Side-chain substitutions in a nanobody against a hemerythrin-like protein

The target was a hemerythrin-like domain-containing protein from an unclassified Streptomyces, and the sequence used may represent a single domain of it. The site was an almost entirely helical surface with a mixture of aromatic, aliphatic, polar and charged side chains. All structures and outcomes described here were computed, and none came from measurement.

Target sequence: MGVRVTGCESHSDREVHPMTPTQDVVEMILEDHRTMEDLLRLMRSTEADRQGALHDFAHLMIAHGEAGRASVHPVLVSFEDAGTVEHVEAAHREAVKVLFALLHVERIGSAEWDWRLQQLASATARHTDAEERTLVNRVRESLSRRCREELGAGFARTEAELLTARCGSVANVHRMVHDAAPV

Starting nanobody sequence: DVQLVESGGGLVQPGGSLRLSCAYSGSMSSFLSKDWYRQAPGKERELVAGIFRFNPDSADSTNYADSVKGRFTISRDSAKNTVYLQMNSLKPEDTAVYYCNALDTPSLPEPMYWGQGTQVTVSS

The predicted pose of the binder on its target:
């Protein structure tokens, strides 16, 4: 069973809150999208460490999508916005499949590598556009700033844990693709 | 288990056209990507064109090798469960065995599903 998001149910404001604000989950999601775009650009560059960029992209993309599933999506489902969640999760699953295909191309910079990278860039753009156009807007409309900051803390914690666990490793991506049998 | 059958190859003069077909035994929607590759004698296999769709309601995304852009068009017909490669303005350097394949996730790193290939020969 997933963790219940209790921050969106809190009514107590009697304690003085620290002057150091937690980051809004919307801002964190958008920053991750910009970083993914930057990493995709590095993967196309003959002057960059393309293998390192792929490694970093794989980890960020997986951590980002899974942190959203753990921390944000359950709240939107509880508001009966399951259709938005299903769309975003489907786009993430497709991007993970393309990532898996790219990770198995032997020669970085070969025609096949470039083709799979182009597919990955397309899949990533569709995922990030779906999130920004639907999920992000729903979160802004439906949740208070305080609730978004509480989600941000959970999102950040989950993302950090997944990165530490090497969530973008070939082995884990393989497991995700294999276990995510389509309906 | 999965079967892919290419057809439509043949001998053609430079400037001519051919349409290759790849018929799938199962639903195309069960595969991540449907691609055409070619291999000329003594050369490595190279990607020619690919087609994929991220969800059922979206338009297809397509990509092409630089050497064939503007001359080749990949398309699909879901009712016939078939992918086509329309090849126009053919050149002698297009001579190769053409293979269709399907990328199925979790078949990696296992071999992708491949057809038997169809020969295209462009010769005057």
């Amino acid at each position: 069973m997933g963790v219940r998001v209790t921050g969106c149910e809190s009514h107590s404001d009697r304690e003085v809150h620290p002057m150091t604000p937690t980051q809004d989950v919307v801002e964190m999601i958008l920053e991750d999208h910009r970083t993914m775009e930057d990493l995709l650009r590095l993967m196309r560059s003959t002057e960059a460490d393309r293998q390192g960029a792929l490694h970093d992209f794989a980890h960020l993309m997986i951590a980002h999508g899974e942190a959203g599933r753990a921390s944000v999506h359950p709240v939107l489902v509880s508001f009966e916005d399951a259709g938005t969640v299903e769309h975003v999760e489907a786009a993430h699953r497709e991007a993970v499949k393309v990532l898996f295909a790219l990770l198995h191309v032997e020669r970085i910079g070969s025609a096949e590598w470039d083709w799979r990278l182009q597919q990955l860039a397309s899949a990533t753009a569709r995922h990030t556009d779906a999130e920004e156009r639907t999920l992000v807007n729903r979160v802004r409309e439906s949740l208070s700033r305080r609730c978004r900051e509480e989600l941000g803390a959970g999102f950040a914690r989950t993302e950090a844990e997944l990165l530490t666990a090497r969530c973008g490793s070939v082995a884990n991506v393989h497991r995700m693709v294999h276990d995510a049998a389509p309906v | 288990d999965v079967q892919l059958v290419e057809s439509g190859g043949g001998l053609v003069q430079p400037g001519g056209s051919l349409r290759l077909s790849c018929a799938y035994s199962g639903s195309m929607s069960s595969f991540l990507s449907k691609d055409w590759y070619r291999q000329a004698p003594g050369k490595e296999r190279e990607l020619v064109a690919g087609i994929f769709r991220f969800n059922p309601d979206s338009a297809d995304s397509t990509n092409y090798a630089d050497s064939v852009k503007g001359r080749f068009t990949i398309s699909r017909d879901s009712a016939k469960n078939t992918v086509y490669l329309q090849m126009n303005s053919l050149k002698p350097e297009d001579t190769a065995v053409y293979y269709c394949n399907a990328l199925d996730t979790p078949s990696l790193p296992e071999p992708m599903y491949w057809g038997q290939g169809t020969q295209v020969t462009v010769s005057s």

Residues are numbered sequentially along each chain, without an antibody numbering scheme. In the binder's first complementarity-determining region (CDR1), Ser33 hydrogen-bonded to target Gln119, while Asp35 hydrogen-bonded to target Trp115 and formed a salt bridge with Arg116. In CDR2, Phe52 lay against target Trp115 and Gln119, and Phe54 against Glu94, Ser122, Ala123 and Arg126. In CDR3, Thr105 met target Val177, and Leu108 met Phe100 and His104. Framework residues Tyr37, Leu47 and Asn63 also touched the target. Each variant was made from, and compared with, the best design so far, called the reference.

The first variant, G50L + P106G, was predicted to bind more weakly than the starting design. Gly50 in CDR2 had only grazed target Trp115, as Pro106 in CDR3 had grazed His178. Leucine adds bulk and glycine loosens a loop, so either could have been costly, but the variant had no reliable pose in which to check.

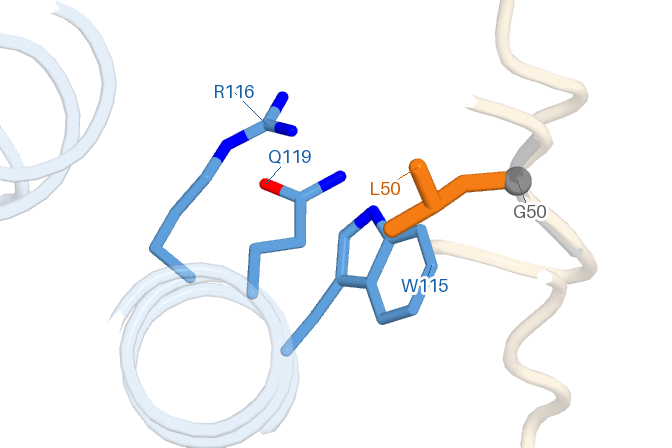
G50L laid onto the reference pose, with the old side chain in gray, the new one in orange, and target Trp115, Arg116 and Gln119 in blue. These views use one predicted model apiece and draw its polar contacts as dashes; the discussion ignores those that don't recur across predictions.

With S33R + F52Y, the modelled interaction got weaker. Both original residues had contacted target Gln119, and Phe52 also rested on Trp115. The new contacts were uncertain, although a long, positive arginine might be unwelcome near target Arg116.

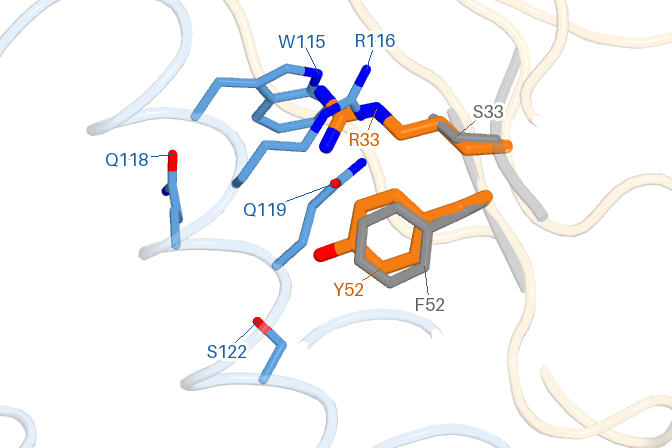
S33R + F52Y on the reference pose, beside target Trp115, Arg116, Gln118, Gln119 and Ser122.

F52E + M112Y weakened the predicted binding. Glutamate put a charge where an aromatic ring had covered target Trp115, plausibly a poor exchange. However, the variant could not be placed with confidence, and the change at CDR3 Met112, which had brushed target Glu112 and Arg116, may have contributed.

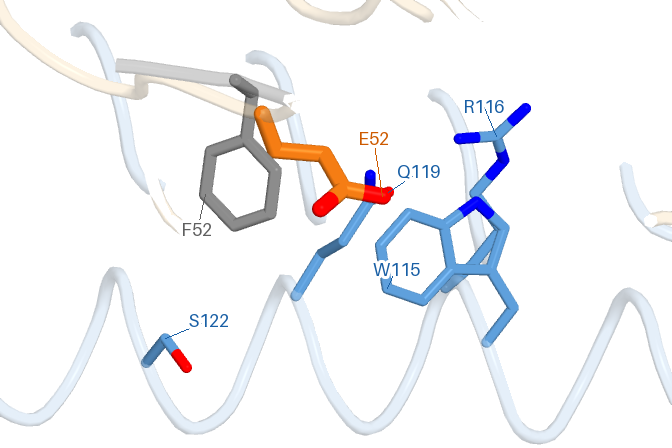
F52E on the reference pose, with target Trp115, Arg116, Gln119 and Ser122.

The variant G50Y + F52Y was expected to bind more weakly. Both binder positions had faced target Trp115, and tyrosines at both may have crowded its indole ring. No dependable model of the complex emerged to confirm this.

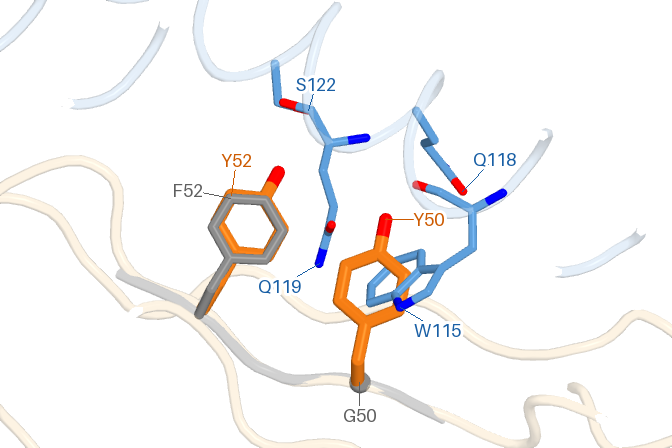
G50Y + F52Y on the reference pose, near target Trp115, Gln118, Gln119 and Ser122.

In CDR1, L32V + S33W made the modelled interaction weaker. Leu32 had lightly touched target Glu94, Lys97 and Val98. Valine shortened that reach, and tryptophan replaced the small hydroxyl bonded to target Gln119 with a large ring system. Where the new side chains settled was unresolved.

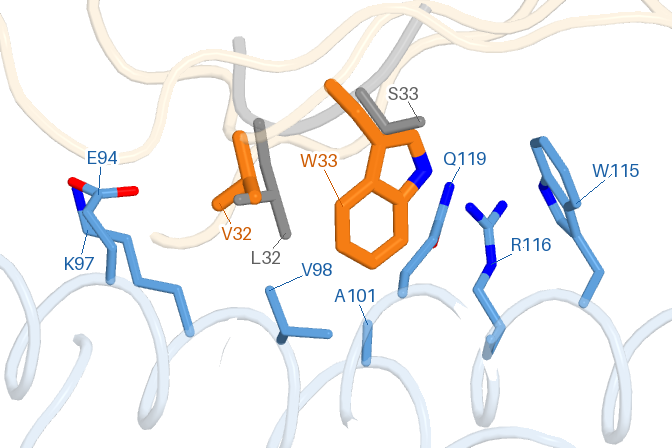
L32V + S33W among target Glu94, Lys97, Val98, Arg116 and Gln119.

Weaker binding was predicted for G50V + P106N. The original residues had made only marginal contact with target Trp115 and His178, respectively, and the variant's pose was uncertain, so the contacts did not explain the loss.

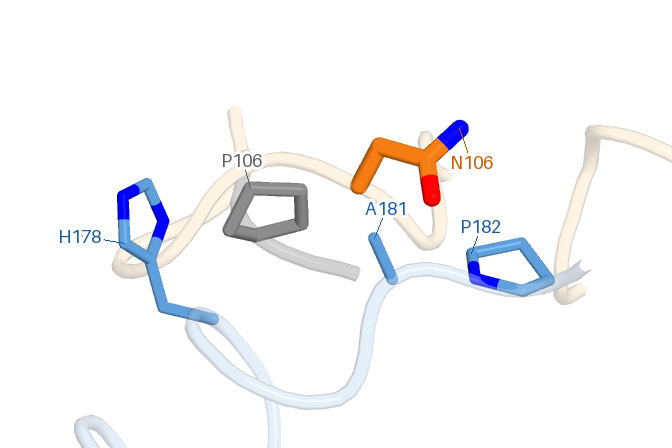
P106N on the reference pose, with target His178, Ala181 and Pro182.

After S33D + F52S, the computed interaction was weaker. Serine at binder position 52 could hardly replace a phenyl ring against target Trp115, and aspartate at 33 put a charge in place of the neutral partner of target Gln119. Both explanations remained tentative without a trustworthy pose.

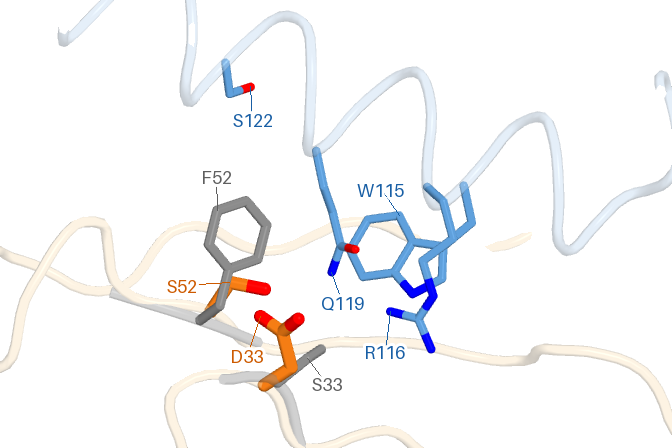
S33D + F52S on the reference pose, facing target Trp115, Arg116, Gln119 and Ser122.

S33R + L108V was predicted to bind more weakly. Valine shortened the CDR3 side chain that had leaned on target Phe100 and His104. Arginine at binder position 33 had now appeared in two weaker variants, neither with a clear pose, which cast suspicion on it without isolating it.

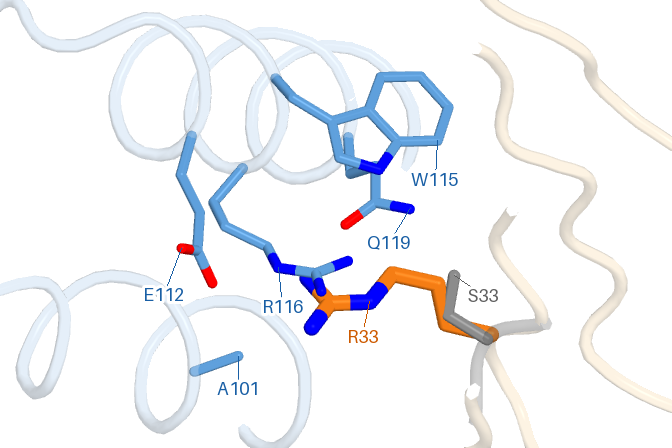
S33R on the reference pose, amid target Ala101, Glu112, Trp115, Arg116 and Gln119.

P106N alone was predicted to bind more tightly, and it became the reference. Asn106 lightly touched target Lys97 where proline had grazed His178, and binder Leu108 lost its packing against target His104. These contacts did not account for the gain; removing proline's backbone constraint may have let CDR3 settle differently. The result also pointed to G50V as the likely liability in G50V + P106N.

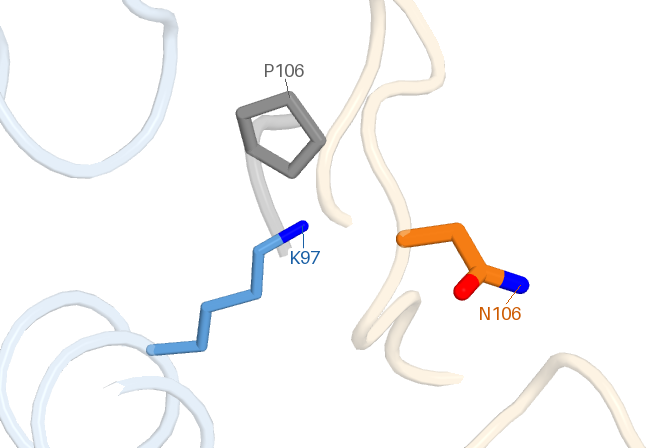
P106N beside target Lys97, with the old binder laid onto the new pose.

Against this reference, G50Q + N106G made the modelled interaction much weaker. Only glancing contacts, with target Trp115 and Lys97, had been at stake, yet no convincing pose remained. Leucine, tyrosine, valine and glutamine at binder position 50 had all accompanied losses, suggesting little room for a side chain there, although none was tried alone.

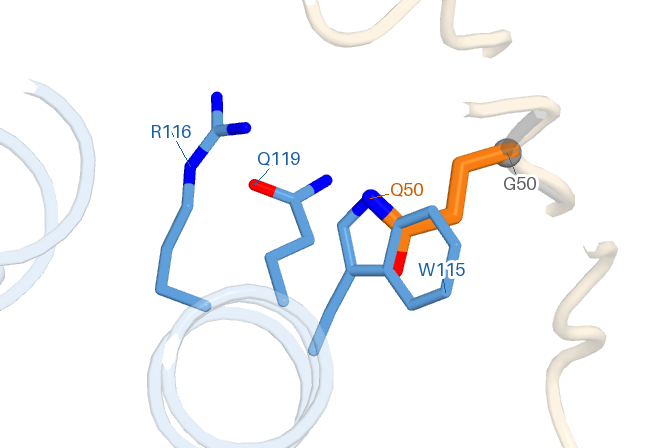
G50Q on the reference pose, next to target Trp115, Arg116 and Gln119.

S33T + D35S was expected to bind far more weakly. Asp35 had engaged both the indole of target Trp115 and the positive charge of Arg116, and a short, neutral serine cannot form that salt bridge. This was a plausible cause, but the new geometry was uncertain, and threonine's extra methyl group at binder position 33 could also have mattered.

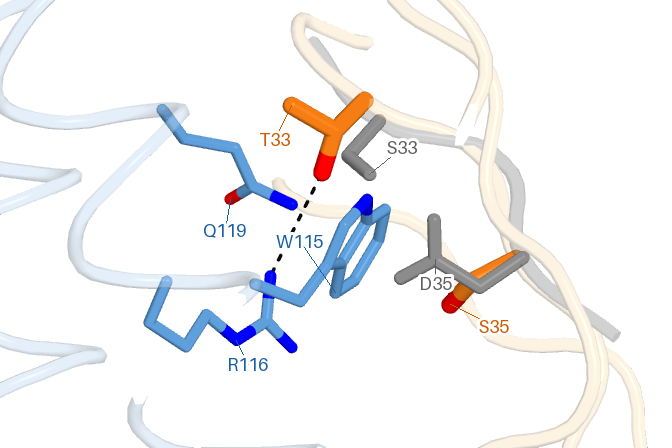
S33T + D35S with target Trp115, Arg116 and Gln119.

For F54L + L103H, the predicted binding was much weaker. Leucine removed the ring that had lain between target Glu94 and Arg126. Histidine made CDR3 position 103 more polar where leucine had skimmed target Ala101, Arg116 and Gln119. The variant could not be reliably positioned, and this result alone did not separate the two effects.

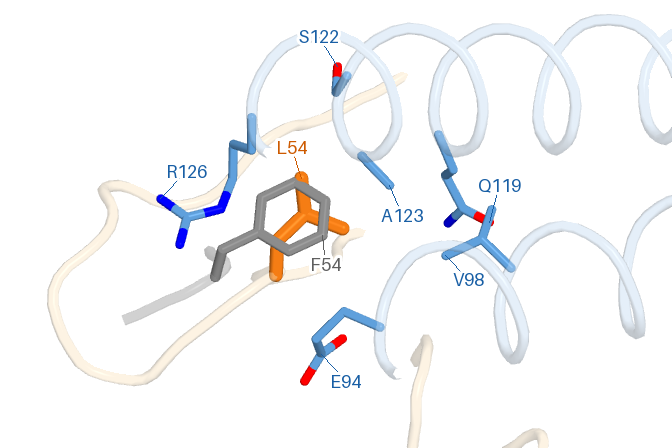
F54L with target Glu94, Val98, Gln119, Ser122, Ala123 and Arg126.

The modelled interaction got weaker with S33F + F54M. Phe33 pressed against target Ala101 and Arg116 in place of serine's hydrogen bond to Gln119. Met54 kept the packing against target Ser122 but lost that against Glu94, Ala123 and Arg126. The added nonpolar contact apparently did not repay what was given up.

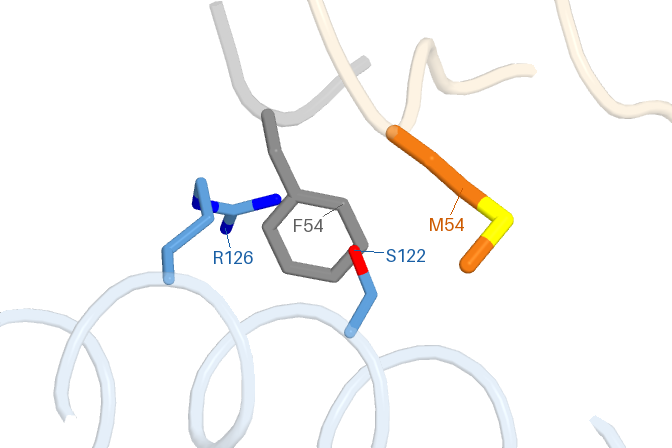
F54M near target Ser122 and Arg126, with the old binder laid onto the new pose.

The single substitution S58H was predicted to weaken binding. Ser58 in CDR2 had no persistent contact with the target, whereas histidine just reached target His87 and Arg126. Such faint contacts offered no clear reason for the loss.

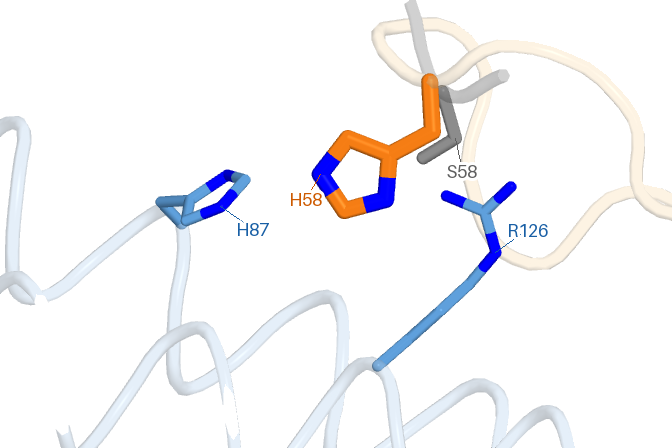
S58H near target His87 and Arg126, with the old binder superimposed on the new pose.

With F54L + S58H, the modelled interaction got stronger, and both substitutions joined P106N in the reference. Leu54 no longer packed against target Glu94, but it retained Ser122, Ala123 and Arg126 and gained a backbone hydrogen bond to Arg126. His58 made no lasting contact. Since S58H alone had been unfavorable, the credit went to F54L, at least in this background; a compact, branched side chain may have allowed the backbone to approach more closely. In hindsight, L103H was the likelier problem in F54L + L103H.

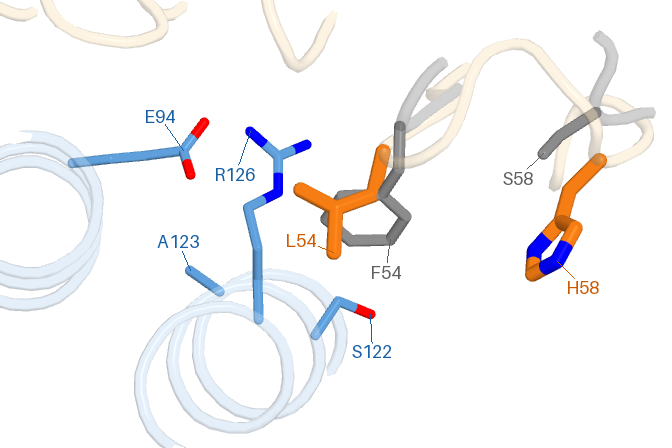
F54L + S58H with target Glu94, Ser122, Ala123 and Arg126, the old binder laid onto the new pose.

L54D + N106W was predicted to bind far more weakly. The nanobody adopted a different pose, with Asp54 scarcely reaching target Val170 and Trp106 lying against Trp115 and Arg116. Aspartate therefore did not pair with target Arg126, as its charge might have suggested. Loss of leucine's packing, the large new ring, or both could have driven the rearrangement.

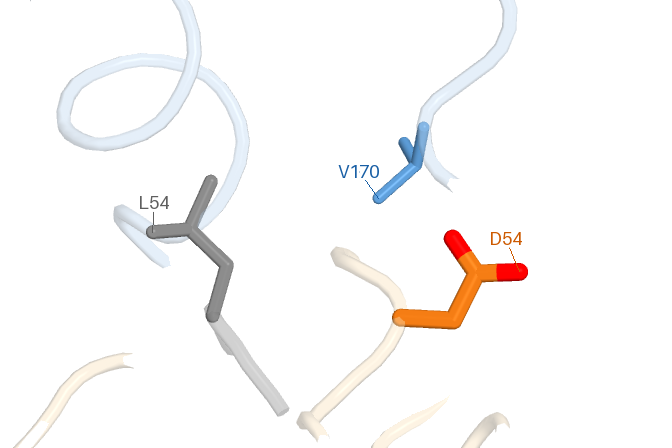
L54D and target Val170, with the old binder overlaid on the new pose.

Tighter binding was predicted for P109G + E110V, and the pair was carried forward. Both original CDR3 residues had brushed target His178. Afterwards Gly109 grazed target Ala181 and Val110 had no steady partner, while binder Phe52 gained packing against target Ser122. The local contacts explained little. A freer backbone or the removal of a charge may have helped the nanobody seat itself, but neither substitution was tested alone.

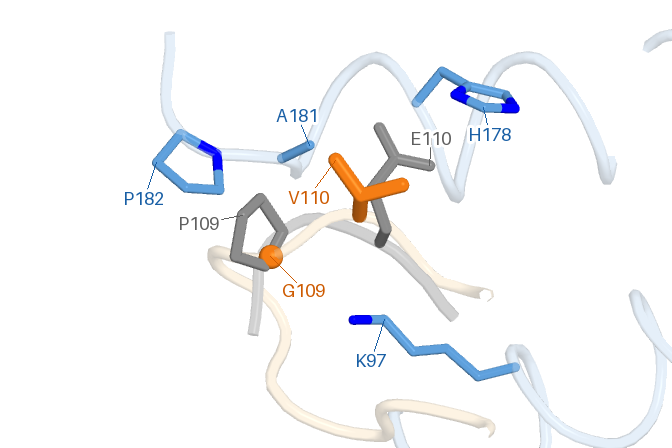
P109G + E110V with target Lys97, His178, Ala181 and Pro182.

S30D + T105V strengthened the modelled interaction, and both were kept. Binder Thr105 by then rested against target Glu94; valine, similar in shape but nonpolar, preserved that packing and added a backbone hydrogen bond to Lys97. Meanwhile binder Ser33 lost its bond to target Gln119. CDR1 position 30 had no stable target contact before or after, so the visible gain lay at 105, although an indirect contribution from Asp30 could not be excluded.

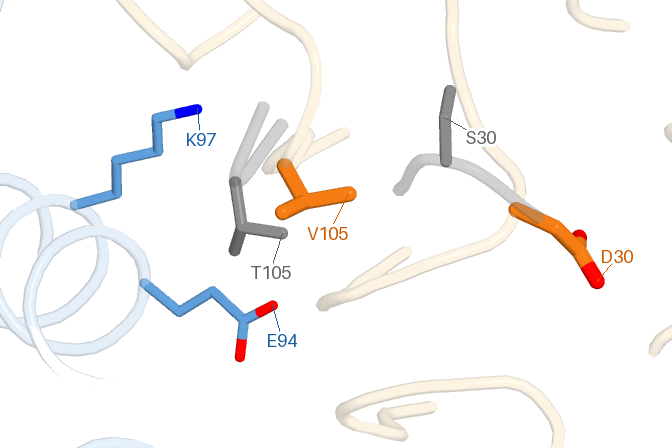
S30D + T105V with target Glu94 and Lys97.

This last variant was the best overall. It carried S30D + F54L + S58H + T105V + P106N + P109G + E110V and was predicted to bind far more tightly than the starting design, with a confidently modelled interface.

Final nanobody sequence: DVQLVESGGGLVQPGGSLRLSCAYSGSMSDFLSKDWYRQAPGKERELVAGIFRLNPDHADSTNYADSVKGRFTISRDSAKNTVYLQMNSLKPEDTAVYYCNALDVNSLGVPMYWGQGTQVTVSS

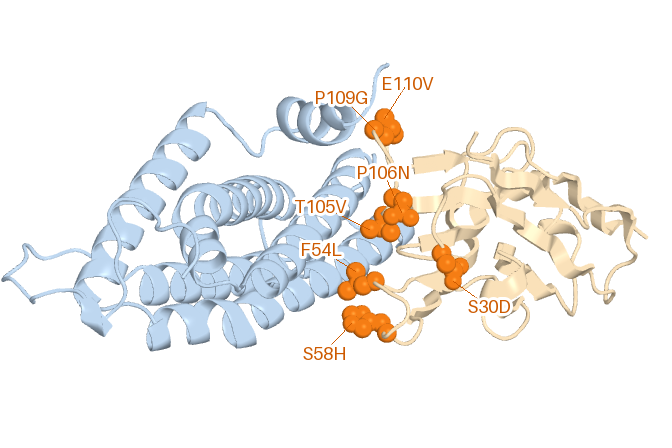
The whole final complex, with the target in pale blue, the binder in pale orange, and side chains that differ from the start as orange spheres.

The predictions favored a binder that met target Glu112, Trp115 and Arg116 with matched polar groups bordered by nonpolar packing. In the final model, the binder's acidic Asp35 held Trp115 and Arg116, its small, polar Ser33 and Asn101 hydrogen-bonded to Arg116, and its Tyr37 bonded to Glu112. Binder Leu47, Asn63 and the aromatic Phe52 surrounded target Trp115, while Gly50 probably left room for it.

Beyond that core, the predictions favored mostly aliphatic side chains. Binder Leu54 fitted against target Ser122, Ala123 and Arg126, binder Leu103 against Val98 and Ala101, and binder Val105 against Glu94. Binder Val110, Pro111 and Met112 finished gathered around target Phe100, in a CDR3 that had shed its prolines at 106 and 109.

The predictions disfavored variants that added a side chain at binder position 50, replaced Ser33, Asp35 or Phe52, or put aspartate at 54 or histidine at 103. Because those substitutions all came in pairs, they are cautions more than individual rules. The predicted gains came from preserving the core around target Trp115 and adjusting the loops around it.